The target is acylphosphatase from Enterobacteriaceae.

Target sequence: MAIDTPSGVQLRIRGKVQGVGFRPFVWQLAQQLRLHGDVCNDGDGVVVRLLEEPSQFIAALYQDCPPLARIDSVEHASLIWERAPTDFAIRQSAGGAMTRK

Starting minibinder sequence: SLDKIFDYTVSLYEKGGNPPEVVAKLAKLANYVPTEKQFEKIEKLVKKILSDPKYADFYDDIREIYNYMKKKYLKSLNQ

Folding the sequences together gives this model.
Amino acid sequence: MAIDTPSGVQLRIRGKVQGVGFRPFVWQLAQQLRLHGDVCNDGDGVVVRLLEEPSQFIAALYQDCPPLARIDSVEHASLIWERAPTDFAIRQSAGGAMTRK
Amino acid sequence: SLDKIFDYTVSLYEKGGNPPEVVAKLAKLANYVPTEKQFEKIEKLVKKILSDPKYADFYDDIREIYNYMKKKYLKSLNQ
């Protein structure tokens, strides 16, 4: 029996994206685009999870990237939400262990 | 302009605005090379935010943004 849960997308963003205001930038962009999901630091990059289709968000990431940050790659993966997010939040390493110091 | 973004950022901070939004606006200031007067205002704001525990999750981000702006400012003096 298939579970009726909303689909979405996970974006793994690599580059100079930690400690440079990138998570606040992502949060603000999500507010402006009325997106739902979250962002966290994970490993050497940033993971963004979205309920909505990501192309407008990805275009804006590159267009408005903070001057201290550099986006080297954005990897897409399908995501199935356990429950549809009702806001967009900055999360501490949700679902993954932070191993960097 | 830098002055418009700065005035908006100060207003947002003073109204108790959401910390990520304030930090995102602060980061946009780094697109500009500040004058001496503008840098003094930025420095005052940064010092205030860095003493505000609501921003603790972003202190590393704020310091890096500030250090970048300071580097650009100091470079402009050596022109």

All structures and shifts in binding described here are computed predictions, not experimental observations.

## Variant 1: position 61

Changing binder Asp61 to His, in helix 4, gives a predicted loss against the starting design, which remains the baseline. The aspartate lies against target Gly19 and Gly21, hydrogen-bonds to the Gly21 backbone and forms a salt bridge with target Arg23. With histidine, the binder has no reliable placement, probably because a bulky, mostly neutral ring cannot replace a compact negative charge.

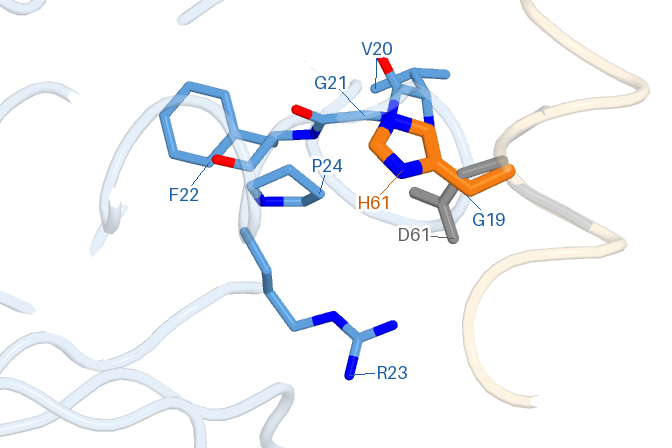
Binder Asp61 to His, overlaid on the baseline pose near target Gly19, Gly21 and Arg23, with the old side chain gray, the new one orange and target residues blue. Each close-up shows one of several predicted models, with close polar atoms joined by dashes; the description keeps to bonds found in a majority of the models.

## Variant 2: positions 25 and 64

Binder Lys25 to His and Glu64 to Met together leave the score essentially level, and neither is kept. In helix 2, His25 hydrogen-bonds to target Gln28, which lysine only grazes. In helix 4, position 64 trades contact with target Leu68 for Gly19. The effects may be small, or they may cancel.

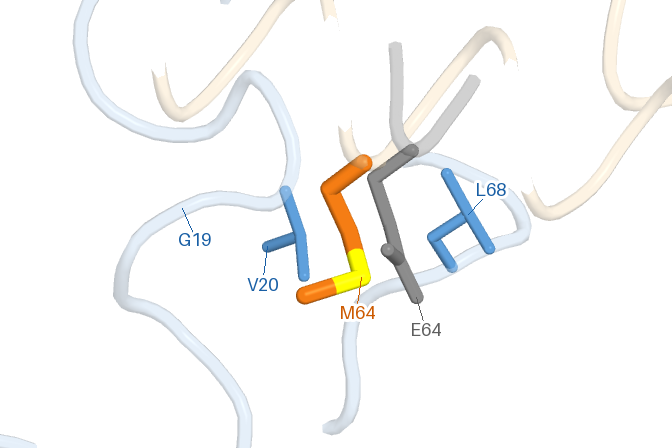
Binder Glu64 to Met, beside target Gly19, Val20 and Leu68.

## Variant 3: positions 57 and 58

Combining Asp57 to Ser with Phe58 to Asp, both in binder helix 4, is inferior by the score. In the baseline, Asp57 makes a backbone hydrogen bond to target Arg23, and Phe58 rests on target Pro24 and Ile90. The variant's pose is uncertain. Putting a charge against that nonpolar patch is a likely cost, though the two changes cannot be separated.

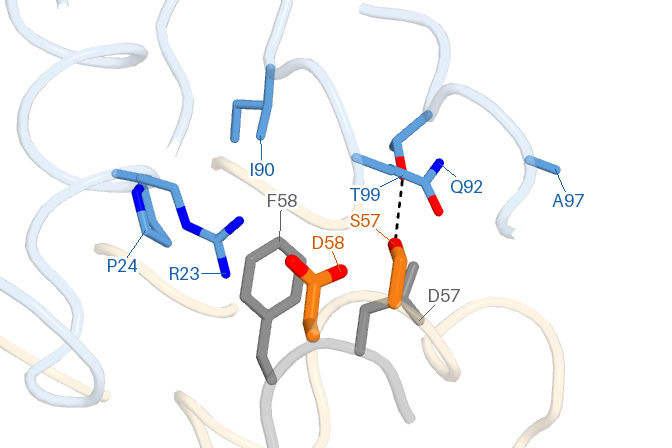
Binder Asp57 to Ser and Phe58 to Asp, near target Arg23, Pro24 and Ile90.

## Variant 4: positions 30 and 61

Binder Ala30 to Val with Asp61 to Gln produces a predicted loss. Ala30, in helix 2, only just reaches target Pro67 and Leu68, and there is no dependable pose to show what valine does there. Glutamine can still form hydrogen bonds, but it lacks the charge that pairs with target Arg23, which may explain the result.

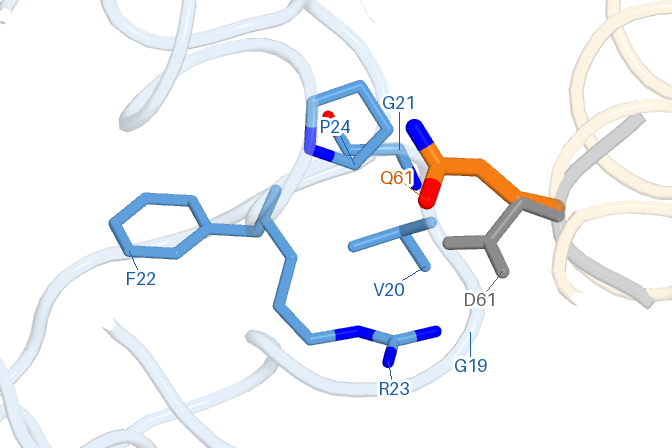
Binder Asp61 to Gln, overlaid on the baseline pose beside target Gly19 through Pro24.

## Variant 5: position 30

On its own, binder Ala30 to Tyr is roughly tied with the baseline by the score, so alanine stays. The tyrosine leans on target Pro67 and hydrogen-bonds to the backbone of target Val20. These added contacts do not explain the flat result.

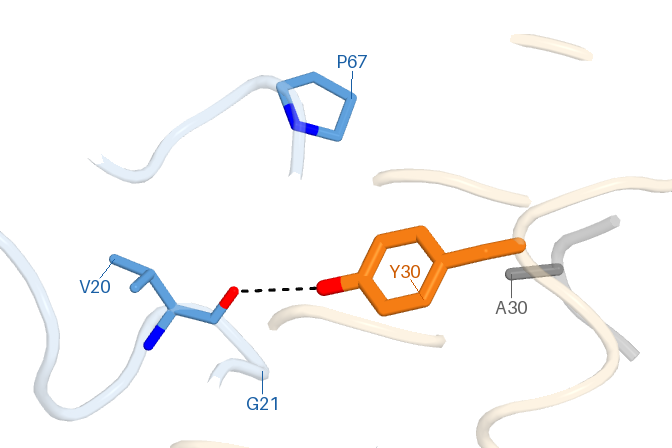
Binder Ala30 to Tyr near target Val20, Gly21 and Pro67, with the old binder overlaid on the new pose.

## Variant 6: position 61

The binder carrying Asp61 to Tyr is inferior by the score, and how it would dock is unclear. A large aromatic ring probably fits poorly where aspartate approaches the target's glycine-rich loop, and it offers no salt bridge to target Arg23.

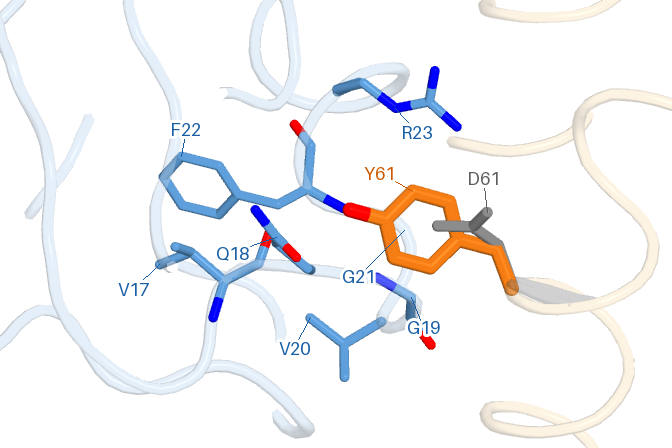
Binder Asp61 to Tyr, overlaid on the baseline pose along target Val17 through Arg23.

## Variant 7: positions 57 and 65

Asp57 to Leu plus Ile65 to Arg, in binder helix 4, brings a predicted loss. No trustworthy pose emerges. Leucine removes a negative charge near target Arg23, while arginine puts a long, charged side chain where Ile65 skims target Gly21 and Leu68. Either could be responsible.

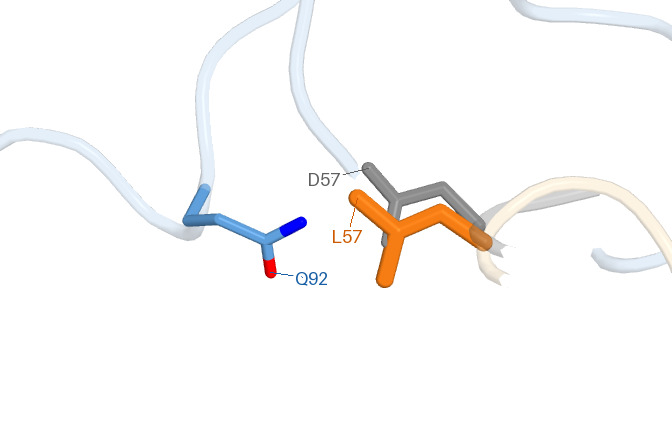
Binder Asp57 to Leu, overlaid on the baseline pose near target Gln92.

## Variant 8: positions 30 and 64

Binder Ala30 to Leu and Glu64 to Asn yield a large predicted gain, and this variant becomes the baseline. Leu30 settles against target Pro67 and Leu68, which alanine hardly reaches. Asn64 gives up glutamate's contact with target Leu68 and hydrogen-bonds to the backbone of target Gly19. A short amide plausibly suits the backbone that glycine leaves exposed, but this comparison cannot credit either change alone.

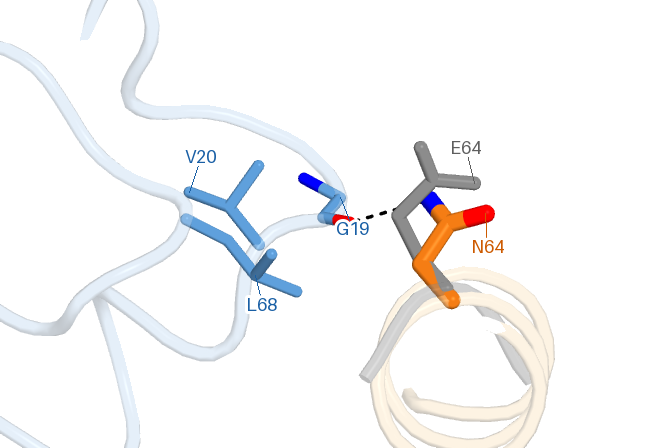
Binder Glu64 to Asn, beside target Gly19, Val20 and Leu68.

## Variant 9: positions 30 and 61

With Leu30 to Ile and Asp61 to Ser, the binder is far inferior by the score. In the new baseline, Asp61 hydrogen-bonds to the backbone of target Val20 as well as Gly21, while still pairing with Arg23. Serine is uncharged and probably too short to do the same. Isoleucine may also fit target Pro67 and Leu68 differently, but the pose is too uncertain to tell.

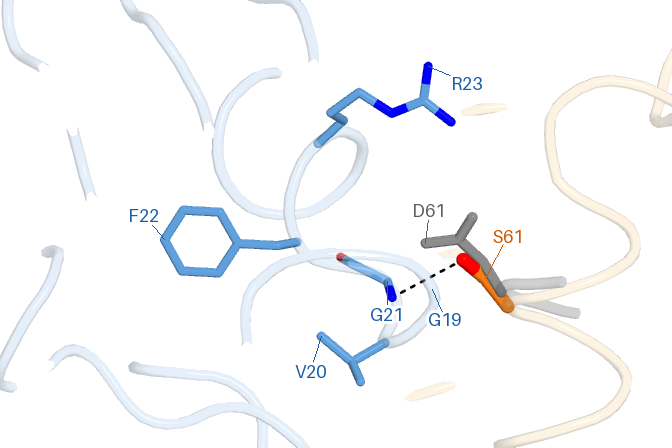
Binder Asp61 to Ser, beside target Gly19 through Arg23.

## Variant 10: positions 30 and 57

Binder Leu30 to Ala with Asp57 to Thr is superior by the score, and both changes enter the baseline. Ala30 keeps contact with target Pro67 but lets go of Leu68. Thr57 preserves the backbone hydrogen bond to target Arg23 and replaces the salt bridge with a hydrogen bond, so a charge appears unnecessary here. The contacts alone do not show why the exchange pays. Since Leu30 can be given up, Asn64 may account for much of the earlier gain, although it is never tested alone.

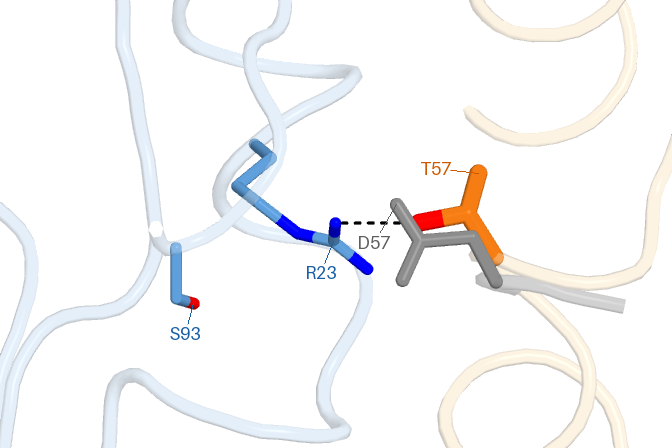
Binder Asp57 to Thr, near target Arg23 and Ser93.

## Variant 11: positions 24 and 30

Ala24 to Met and Ala30 to Ile, both in binder helix 2, lead to a predicted loss. Met24 extends beyond target Pro24 to Phe25 and Gln28, and Ile30 reaches target Leu68 as well as Pro67. The broader contact does not account for the outcome. Crowding is one possibility, and giving up helix-favoring alanines is another.

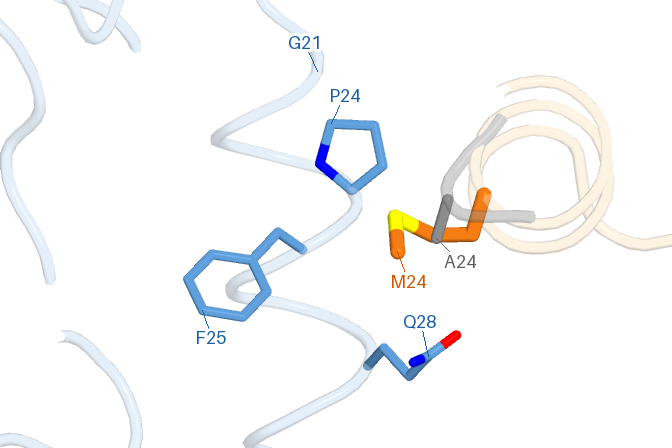
Binder Ala24 to Met, near target Pro24, Phe25 and Gln28.

## Variant 12: positions 31 and 61

For binder Asn31 to Leu with Asp61 to Asn, the predicted loss is large. In the baseline, Asn31 of helix 2 lies against target Pro67, but the variant cannot be positioned reliably. Asparagine at 61 has nearly the shape of aspartate without its charge, which points to the importance of pairing with target Arg23. The change at 31 may also contribute.

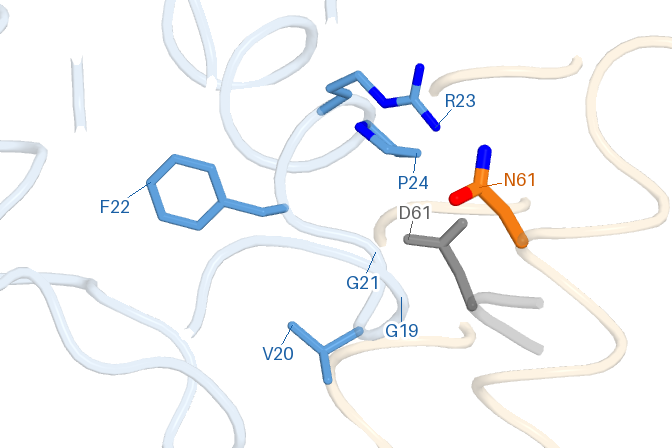
Binder Asp61 to Asn, beside target Gly19 through Pro24.

## Variant 13: positions 20 and 58

Pro20 to Ile and Phe58 to Lys make the binder markedly inferior by the score. Binder Pro20, in helix 2, sits against target Pro24, Trp27 and Ile90, while binder Phe58 covers target Arg23, Pro24 and Ile90. The variant has no convincing pose. Both changes disturb the same largely nonpolar patch, and lysine may also be repelled by Arg23.

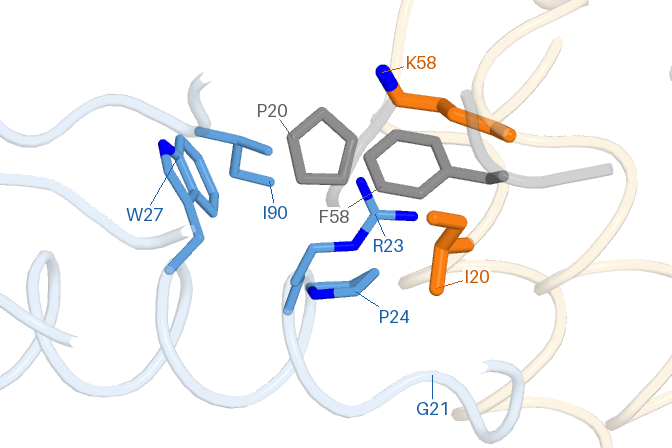
Binder Pro20 to Ile and Phe58 to Lys, overlaid on the baseline pose near target Arg23, Pro24, Trp27 and Ile90.

## Variant 14: position 18

Changing Asn18 to Pro, in a binder loop, gives a predicted gain and is carried into the baseline. Both residues touch target Trp27, so no new partner explains the result. Proline's ring may sit better against the flat indole, or it may stiffen the loop leading into helix 2.

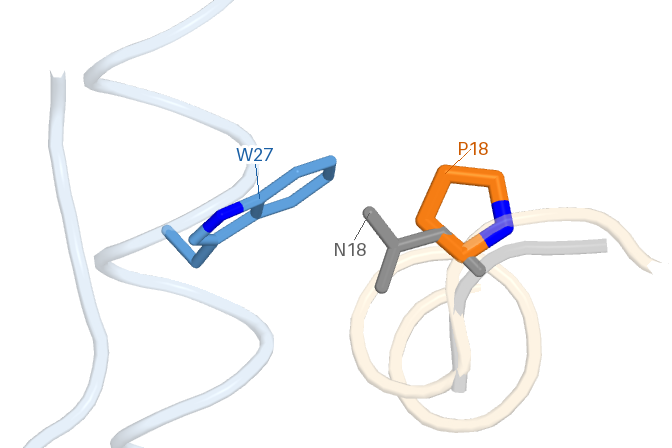
Binder Asn18 to Pro, beside target Trp27.

## Variant 15: positions 27 and 65

Binder Ala27 to Pro with Ile65 to Tyr causes a steep predicted loss. Both original residues make only glancing contact, Ala27 with target Pro67 and Ile65 with target Val20, Gly21 and Leu68. Proline within helix 2 likely disrupts its backbone hydrogen bonding, and tyrosine may crowd the target loop. Without a credible pose, both explanations remain tentative.

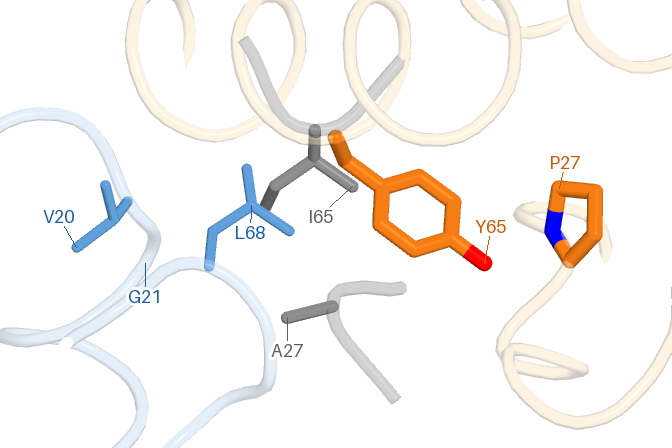
Binder Ile65 to Tyr and Ala27 to Pro, overlaid on the baseline pose near target Val20, Gly21 and Leu68.

## Variant 16: position 58

Binder Phe58 to Ile is inferior by the score, so phenylalanine stays. Isoleucine still meets target Pro24 but no longer reaches Arg23 or Ile90. Elsewhere, binder Glu21 loses contact with target Trp27, and binder Thr57 loses a hydrogen bond to target Arg23. Being nonpolar is apparently not enough: the broad ring seems to support neighboring contacts too.

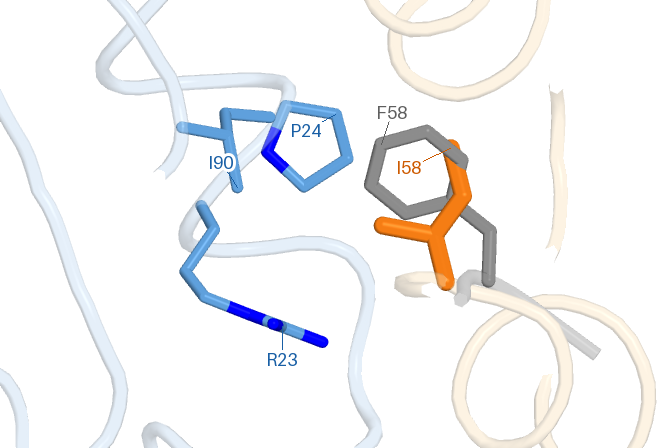
Binder Phe58 to Ile, near target Arg23, Pro24 and Ile90.

## The resulting design

The best design is variant 14, which is far superior to the start by the score and has a confidently predicted interface. It carries Asn18 to Pro, Asp57 to Thr and Glu64 to Asn.

Final sequence: SLDKIFDYTVSLYEKGGPPPEVVAKLAKLANYVPTEKQFEKIEKLVKKILSDPKYATFYDDIRNIYNYMKKKYLKSLNQ

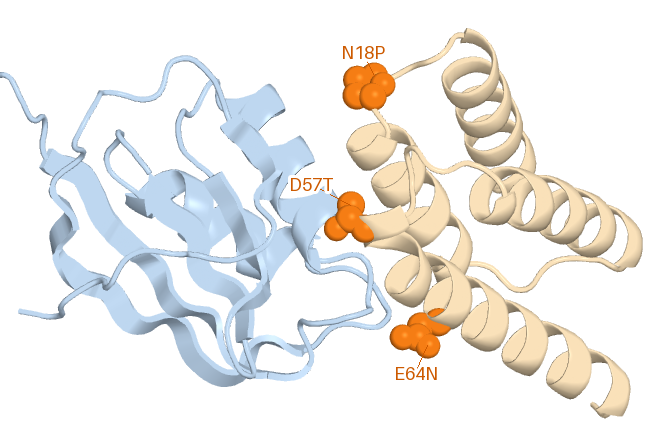
The whole final complex, with the target pale blue, the binder pale orange and side chains that differ from the start as orange spheres.

The predictions favor short polar side chains on binder helix 4, facing the target's Gly19 to Gly21 loop and Arg23. Binder Asp61 is central, engaging both the loop backbone and the arginine, and every variant that replaces it shows a predicted loss. Beside it, the best design uses a small amide, Asn64, at target Gly19 and a hydroxyl-bearing residue, Thr57, at target Arg23, though each arrives alongside another change.

Around target Pro24, Trp27 and Ile90, the predictions favor rings on the binder: aromatic Phe58 and the loop residue Pro18, with Pro20 also in contact. Binder Glu21, Val23 and Ala24 complete that surface. At target Pro67 and Leu68, contact comes from binder Ala30, Asn31 and Tyr68, and extra bulk at position 30 brings no consistent benefit.

The predictions argue against removing the negative charge at binder position 61 or trading the ring at 58 for a smaller or charged side chain. With less certainty, they also disfavor proline in the middle of helix 2 and larger residues at position 65. Added contact alone is not a reliable route to a predicted gain.